# Mutations at a nanobody interface with a Weissella cibaria death-on-curing toxin

The target is a type II toxin-antitoxin system death-on-curing family toxin from Weissella cibaria.

Target sequence: MSQVKYLTAAEVLHLNETAIATLGGGNAGVQSPRAFDVVITQPQQIVFGQEMYPTIWLKAAYMMQQIVKTPVFVDGSKRTAMLVVQTFLTANGYDPRQIFLKMYRRLRLK

Starting nanobody, numbered sequentially along the chain: QVQLVETGGGLVQPGGSLRLSCTASGFTFNSPFLTWYRQAPGKQRELVAVIITIINQINYTDSVRGRFTISRDNTKNMVYLQMNSLKPEDTAVYYCNVNYDDSWGQGTQVTVSS

Structure prediction before any mutation:
């Protein structure tokens, strides 16, 4: 079993830039450097020898929630969260189309 | 709208090689994922290979790792799948996809017969 591959700060920022480019407006960039660092580091956190987010799905859910609910980025939070989670899970062997379909339904709130 | 055309399939003996090509029109150079899928008769379409363009990483499904190579040519807006050491289990219609919607081409049939 391979170790989880985590996204770097540079990769996540680039995903925000990509999200803004596809929106046709808005400003890319980090609004809160502290919140941004938490998104990068918290999914990997171990406390008393235990992972705080012990499944890849919990790690993805945390990143999605943090990016959407906290002003991490200047603009593009929902699309950035979608790209971050898709990229993270795809880098760990999951199908990006199936992730998109699940996230699209959840974020659209029919 | 993105239009996809897959080519390069055919009949080959086990151990042989084929190179698939995908021609796309539209915004493929901006797509976060460039993928190949395959669908065998009576089975669901499955992911074969993906380029995660934003982070410059490539993943393969386990059954093809070490035998297949996905690549792209940004100047020609093309995606390729080099398939080596082909096995009967690789027999399927192969599809490329350059975004995460339901836009599929006709695919290209790959048949590996013993």

All structures and binding outcomes described here are computed, with effects inferred from models of the complex rather than measured.

## CDR3 and the central contacts of CDR1 and CDR2

The first mutant carries Tyr100Ala in the nanobody's CDR3, and its predicted affinity falls sharply. In the starting design, which serves as the baseline, the tyrosine lies against target Gln86 and Phe100. With only a methyl group in its place, the model finds no reliable binding arrangement, suggesting that the ring helps to seat this version of the nanobody.

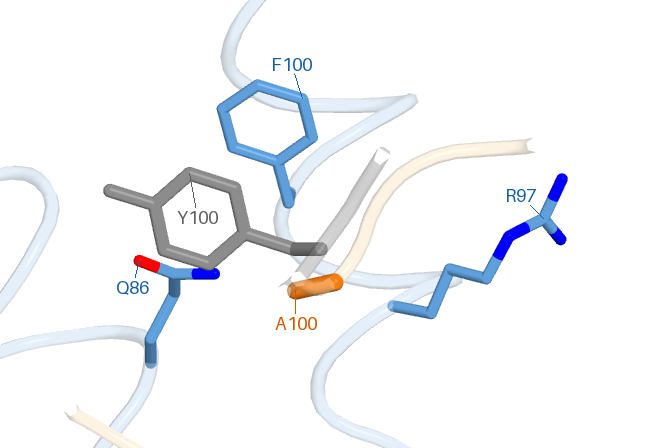
Tyr100Ala overlaid on the baseline pose near target Gln86, Arg97 and Phe100, with the old side chain in gray, the new one in orange and target residues in blue. Here and below, any dashes link polar atoms that lie close in one sampled model; the text follows the consensus of the predictions, so the two can differ.

Combining Phe33Lys in CDR1 with Ile54His in CDR2 is expected to reduce affinity greatly. Binder Phe33 spans target Gln86, Thr87, Thr90 and Pro96, while Ile54 meets His14, Leu15 and Thr18 and makes a backbone hydrogen bond to His14. The mutant cannot be placed with confidence. Both mutations exchange a hydrophobic side chain for a more polar one, and their effects cannot be separated.

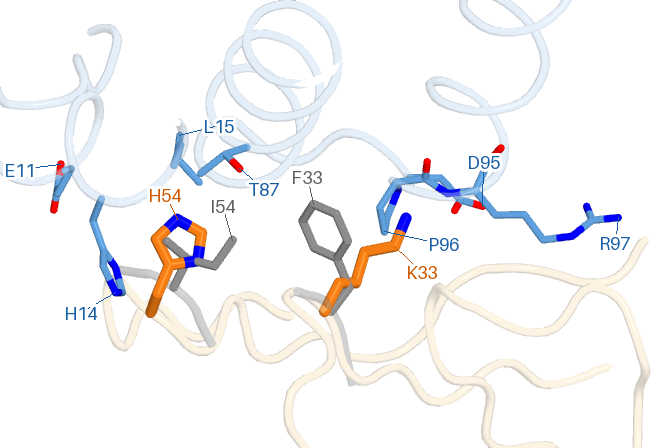
Phe33Lys and Ile54His overlaid on the baseline pose, with target Glu11, His14, Leu15, Thr87, Asp95, Pro96 and Arg97.

With Val50Trp in CDR2, the nanobody is far less likely to bind, by the model. The valine rests on target Thr90, whereas the tryptophan mutant has no well-defined pose. An indole ring is probably too large for the space beside that threonine.

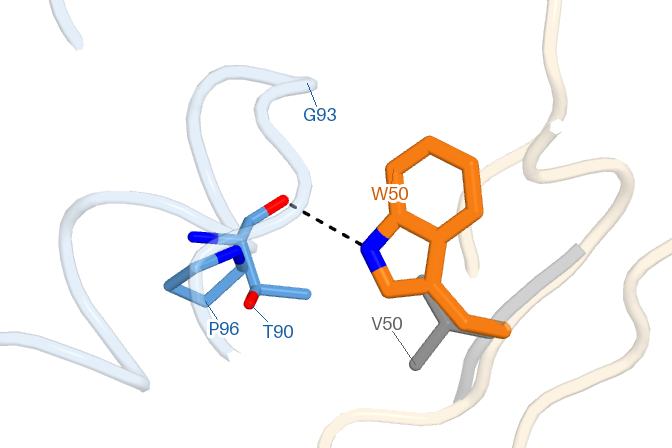
Val50Trp beside target Thr90, Gly93 and Pro96.

Ile52Thr, also in CDR2, leaves predicted affinity essentially unchanged. The isoleucine contacts target Thr90 and Ala91, while the threonine only grazes Thr87 and Thr90. Elsewhere, binder Phe33 loses Thr90 and Pro96, and binder Tyr100 leaves target Phe100. In exchange, Tyr100 hydrogen-bonds to Thr90 and, through backbone, to Arg97, which binder Tyr37 now touches too. These shifts appear to cancel, and the baseline keeps Ile52.

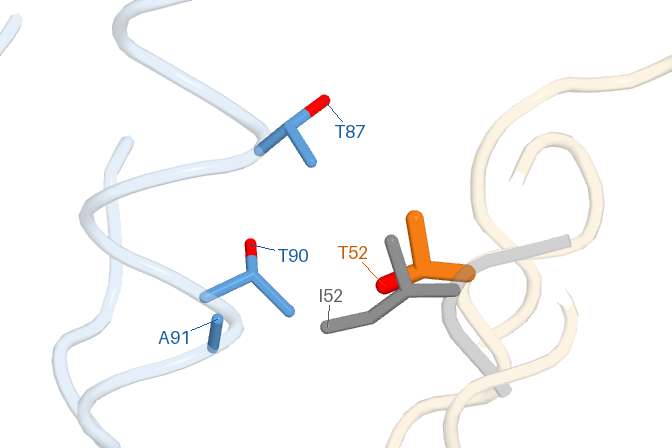
Ile52Thr beside target Thr87, Thr90 and Ala91.

Pairing Pro32Tyr in CDR1 with Tyr100Arg brings a large fall in predicted affinity. In the baseline, the proline touches target Leu83 and the tyrosine covers target Gln86 and Phe100, but the mutant yields no trustworthy complex. An arginine at position 100 could be repelled by the nearby target Arg97, although either mutation may be responsible.

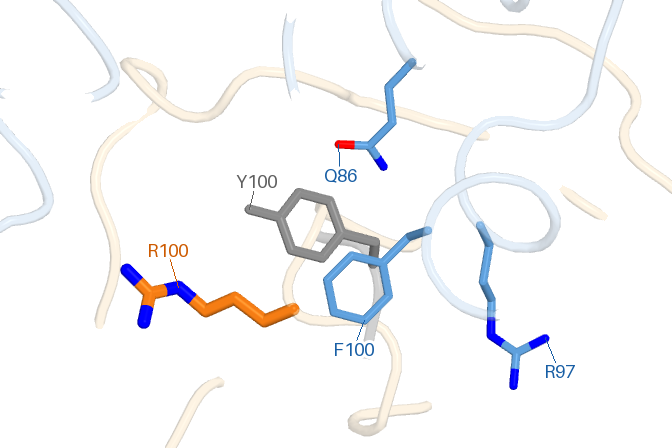
Tyr100Arg overlaid on the baseline pose near target Gln86, Arg97 and Phe100.

## The His14 helix and the Arg97 edge

The mutant with Ile54Val and Tyr100Arg is likewise much less likely to bind, by the model. It shortens the side chain facing target His14, Leu15 and Thr18, and replaces the CDR3 ring with a positive charge. Its pose is too uncertain to show which contacts survive. Tyr100Arg is shared with the previous mutant, which raises suspicion without isolating it.

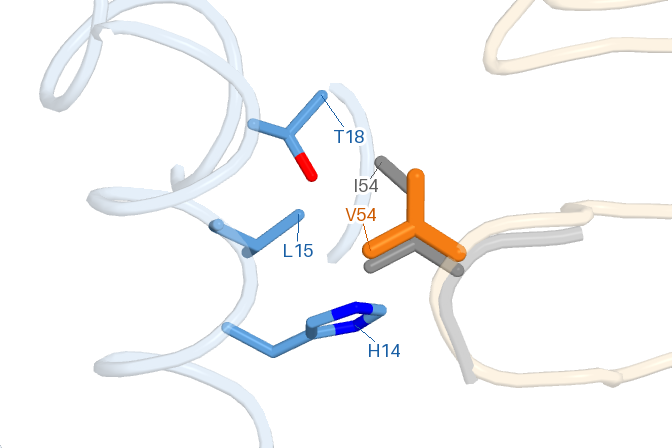
Ile54Val overlaid on the baseline pose near target His14, Leu15 and Thr18.

On its own, Ile54Val is expected to enhance affinity, and this mutant becomes the baseline. The valine stays against target His14 and Leu15 but gives up the Thr18 contact and the backbone hydrogen bond to His14. Lost contacts do not explain a gain, though the shorter side chain may fit more easily against the helix. The result also points to Tyr100Arg as the harmful member of the preceding pair.

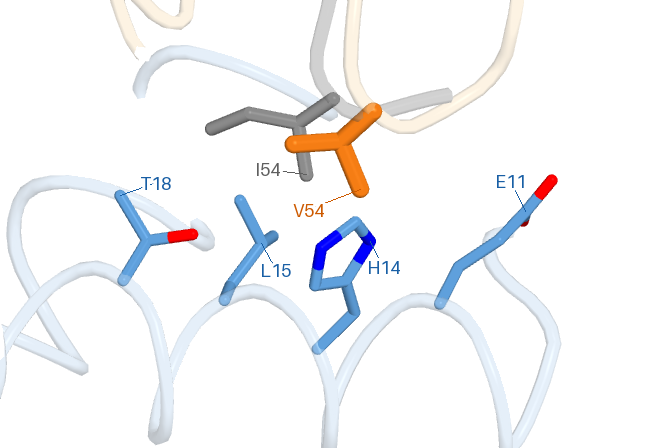
Ile54Val beside target Glu11, His14, Leu15 and Thr18.

When Tyr100Ala is introduced into the Val54 baseline, predicted affinity rises, and the alanine is carried forward. Here the tyrosine lies against target Arg97 and Phe100, having left Gln86, and the alanine contacts Pro96 instead. The same mutation thus has opposite effects in two backgrounds that differ only at position 54. Valine may shift the pose enough that a small residue suits CDR3, but the contacts do not establish this.

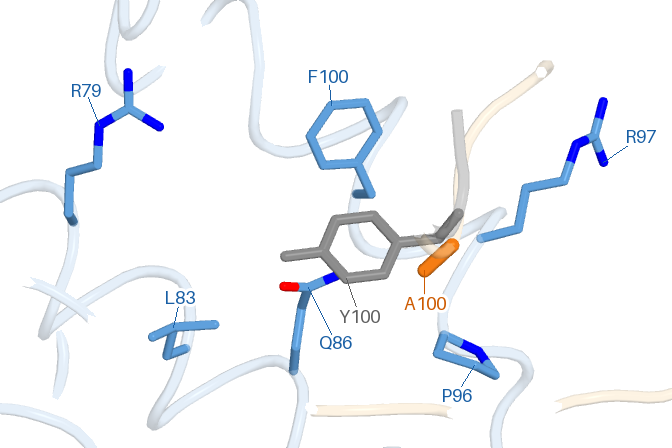
Tyr100Ala with target Arg79, Leu83, Gln86, Pro96, Arg97 and Phe100.

Adding Pro32Phe in CDR1 and Ile55Arg in CDR2 makes the nanobody more likely to bind, by the model, and both enter the baseline. The phenylalanine keeps the proline's contact with target Leu83 and extends to Thr18. Where Ile55 touched target Glu11 and Thr87, the arginine lies along Glu11, forms a salt bridge with it and hydrogen-bonds to the backbone of Tyr6. In CDR3, Ala100 now touches target Arg97, and both Ala100 and Asp101 make backbone hydrogen bonds to it. Broader hydrophobic cover and charge pairing are both plausible causes, so neither mutation can be credited alone.

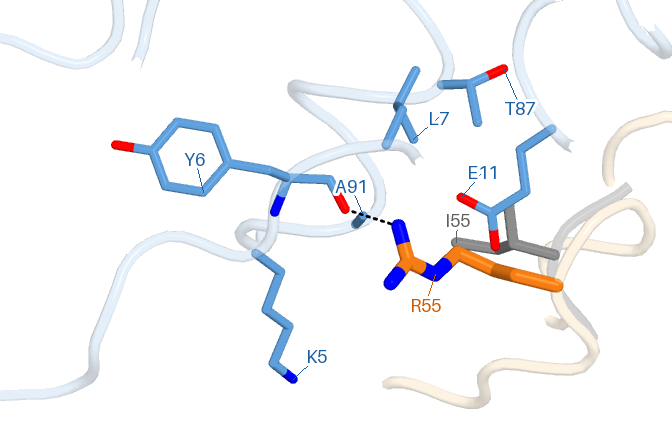
Ile55Arg with target Lys5, Tyr6, Leu7, Glu11, Thr87 and Ala91.

## CDR2 and CDR1 across the target helices

Gln57Lys in CDR2 is expected to reduce affinity severely. The glutamine sits against target Ala91 and hydrogen-bonds to its backbone, whereas the lysine mutant settles into no dependable pose. A neutral amide suits an exposed carbonyl near the end of a helix, and a lysine may also be repelled by target Lys5.

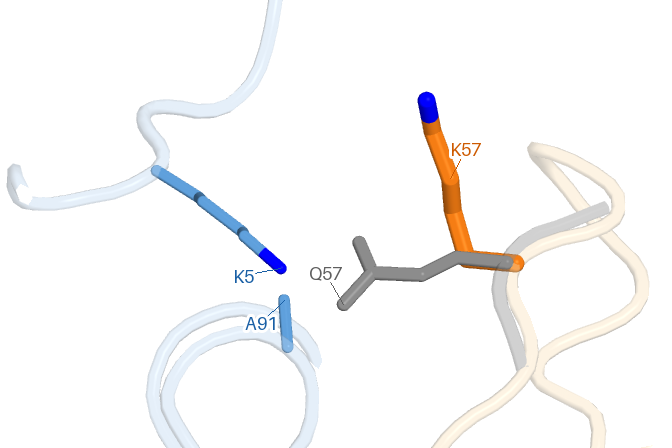
Gln57Lys overlaid on the baseline pose near target Lys5 and Ala91.

Predicted affinity drops steeply with Val54Tyr. In the current baseline the valine touches target Glu11, His14 and Leu15. The tyrosine keeps the first two but loses Leu15, and a new contact between binder Arg55 and target Ala91 does not compensate. Together with the advantage of valine over isoleucine, this suggests a site that favors a compact side chain.

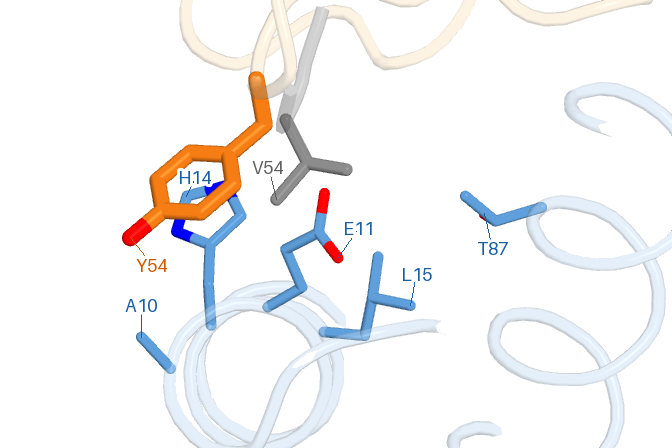
Val54Tyr with target Ala10, Glu11, His14, Leu15 and Thr87.

The Asn59Lys mutant, altered further along CDR2, is far less likely to bind, by the model. The asparagine hydrogen-bonds to the backbone of target Thr90, while the lysine merely brushes Thr90, Ala91 and Gly93. Binder Arg55 again gains a contact with Ala91. The probable cost is the lost hydrogen bond, which a short amide is better placed to make than a long, flexible amine.

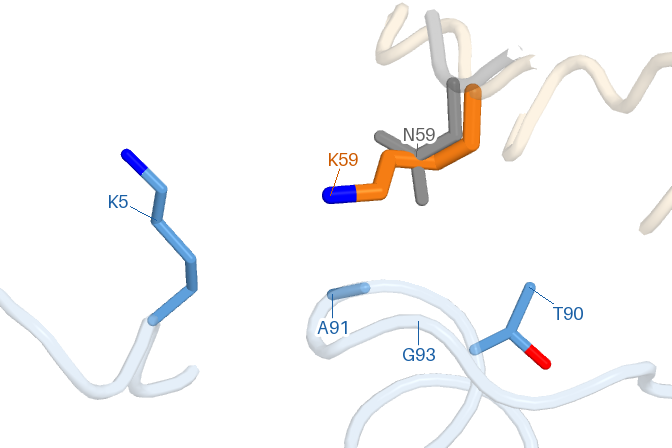
Asn59Lys beside target Lys5, Thr90, Ala91 and Gly93.

Phe32Asp and Val54Phe together lower predicted affinity by a wide margin. The aspartate hydrogen-bonds to target His14 and Thr18 and still touches Thr18, but abandons Leu83. Phe54 retains the valine's contacts with Glu11, His14 and Leu15 and adds Thr87, while binder Phe33 loses target Pro96. Added contacts therefore do not guarantee a better design. Uncovering Leu83, crowding position 54 or both could account for the result.

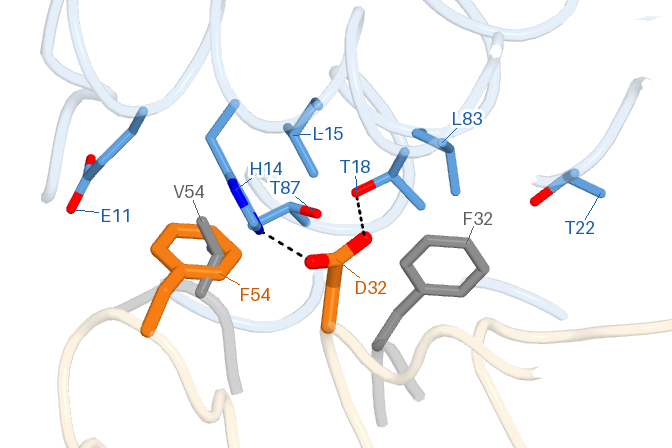
Phe32Asp and Val54Phe with target Glu11, His14, Leu15, Thr18, Thr22, Leu83 and Thr87.

## The surface around target Thr90

A mutant combining Ile52Lys with Asn59Leu is expected to lose much of its affinity. The baseline has a hydrophobic residue against target Thr90 and Ala91 and an amide bonded to the Thr90 backbone. The mutations put a charge at the first site and a side chain unable to hydrogen-bond at the second. No credible pose emerges, and either change could be the cause.

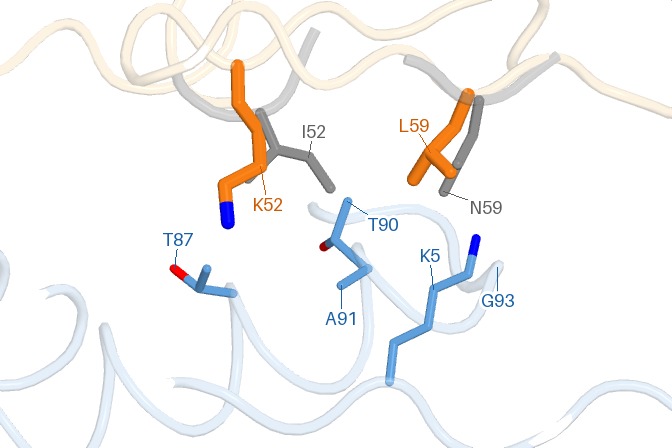
Ile52Lys and Asn59Leu overlaid on the baseline pose near target Lys5, Thr87, Thr90, Ala91 and Gly93.

Val50Ala causes a large decline in predicted affinity. Unlike the valine, which reaches target Thr90, the alanine makes no persistent contact with the target, although binder Arg55 picks up target Leu7. Since tryptophan also fares badly here, the position seems to need an intermediate size that fills the space without crowding it.

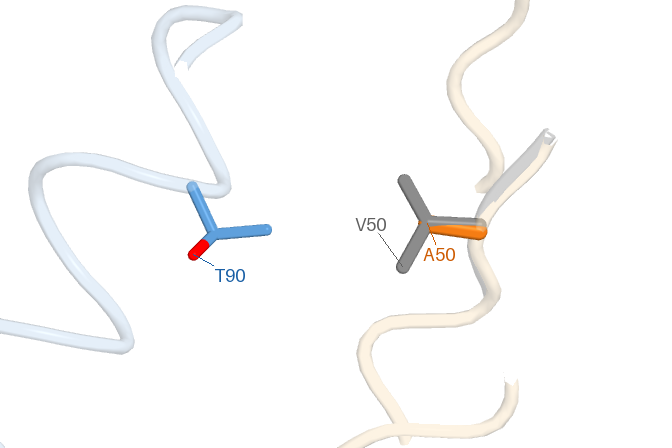
Val50Ala beside target Thr90.

Ile52Ser leaves the nanobody much less likely to bind, by the model. The isoleucine's contacts with target Thr90 and Ala91 give way to a complex that cannot be modelled reliably. Threonine was tolerated, albeit in the starting background, so a hydroxyl group alone is unlikely to be the problem. Serine may simply lack the necessary branched bulk.

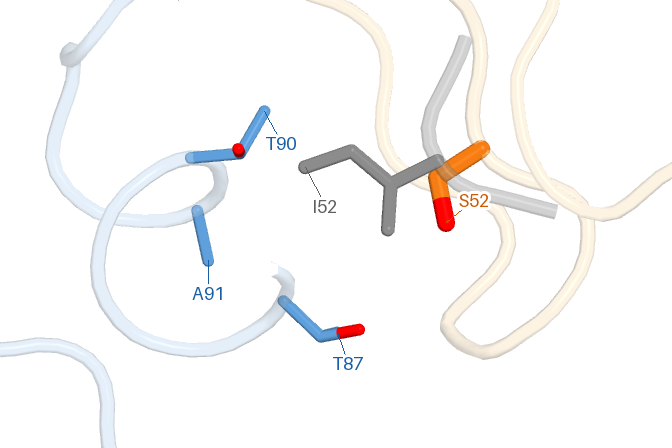
Ile52Ser overlaid on the baseline pose near target Thr87, Thr90 and Ala91.

The CDR1 pair Phe33Ile and Thr35Leu is expected to reduce affinity substantially. Ile33 keeps target Gln86, Thr90 and Pro96 but no longer reaches Thr87. Leu35 makes fuller contact with Pro96 than the threonine did, and binder Phe32 gains Gln86. Two aliphatic residues may cover this patch less well than one flat ring, though the contacts change little for so large an effect and neither mutation is tested alone.

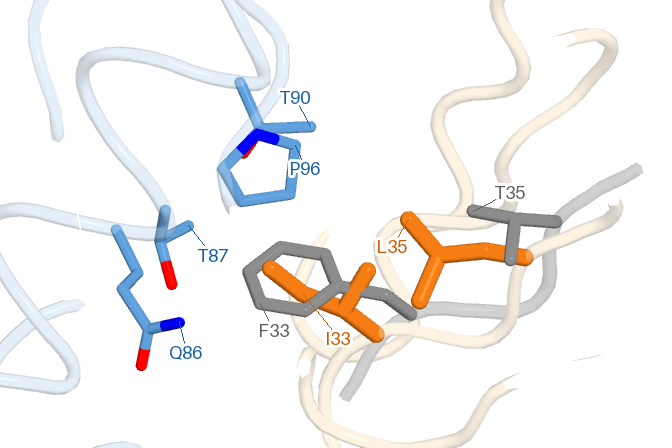
Phe33Ile and Thr35Leu with target Gln86, Thr87, Thr90 and Pro96.

With Ile52Trp, predicted affinity falls heavily. The isoleucine fits against target Thr90 and Ala91, but the model gives no convincing placement for the tryptophan mutant. The indole probably overfills a site where only the medium-sized, branched isoleucine and threonine have been accommodated.

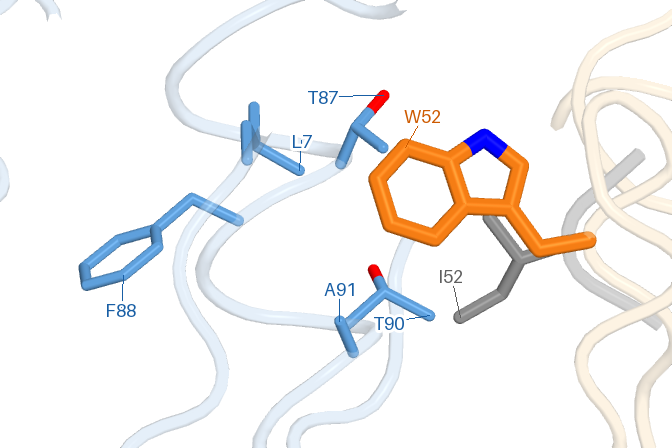
Ile52Trp overlaid on the baseline pose near target Leu7, Thr87, Phe88, Thr90 and Ala91.

## What the target asks of a binder

The best design carries Pro32Phe, Ile54Val, Ile55Arg and Tyr100Ala. Its interface is modelled with confidence, and it is predicted to bind far better than the starting nanobody.

Final sequence: QVQLVETGGGLVQPGGSLRLSCTASGFTFNSFFLTWYRQAPGKQRELVAVIITVRNQINYTDSVRGRFTISRDNTKNMVYLQMNSLKPEDTAVYYCNVNADDSWGQGTQVTVSS

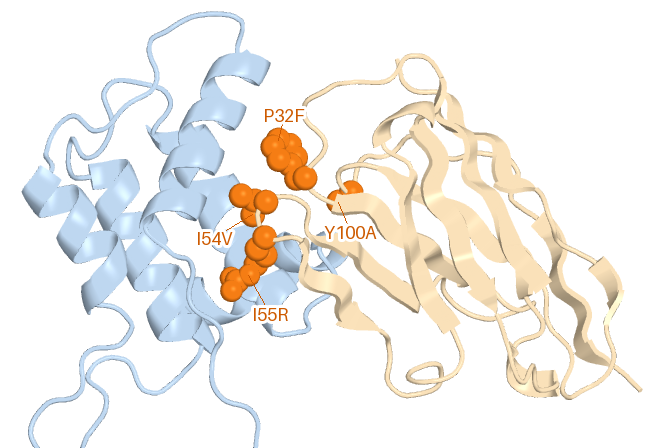
The whole final complex, with the target in pale blue, the nanobody in pale orange and the side chains that differ from the start as orange spheres.

The predictions favor close-fitting hydrophobic cover around target Thr90. Binder Phe33 spreads over Gln86, Thr87, Thr90 and Pro96, while positions 50 and 52 call for medium-sized, branched side chains, valine and isoleucine respectively. Beside them, the neutral amides of binder Gln57 and Asn59 hydrogen-bond to the backbone of target Ala91 and Thr90.

Against target His14 and Leu15, the predictions favor a compact valine at position 54. An aromatic residue at 32, covering target Thr18 and Leu83, and an arginine at 55, pairing with target Glu11, are supported as a combination. At the other edge, alanine at 100 is preferred once Val54 is present, and CDR3 goes on to make backbone hydrogen bonds to target Arg97. Binder Asp102 forms a salt bridge with that arginine, while framework residues Tyr37, Leu47 and Trp104 cover target Asp95 and Arg97, although these four positions remain untested.

The models argue against large rings at binder positions 50, 52 and 54, very small residues at 50 and 52, lysine at 57 or 59, and probably arginine at 100. They also warn against assuming that a mutation keeps its effect when the rest of the interface changes.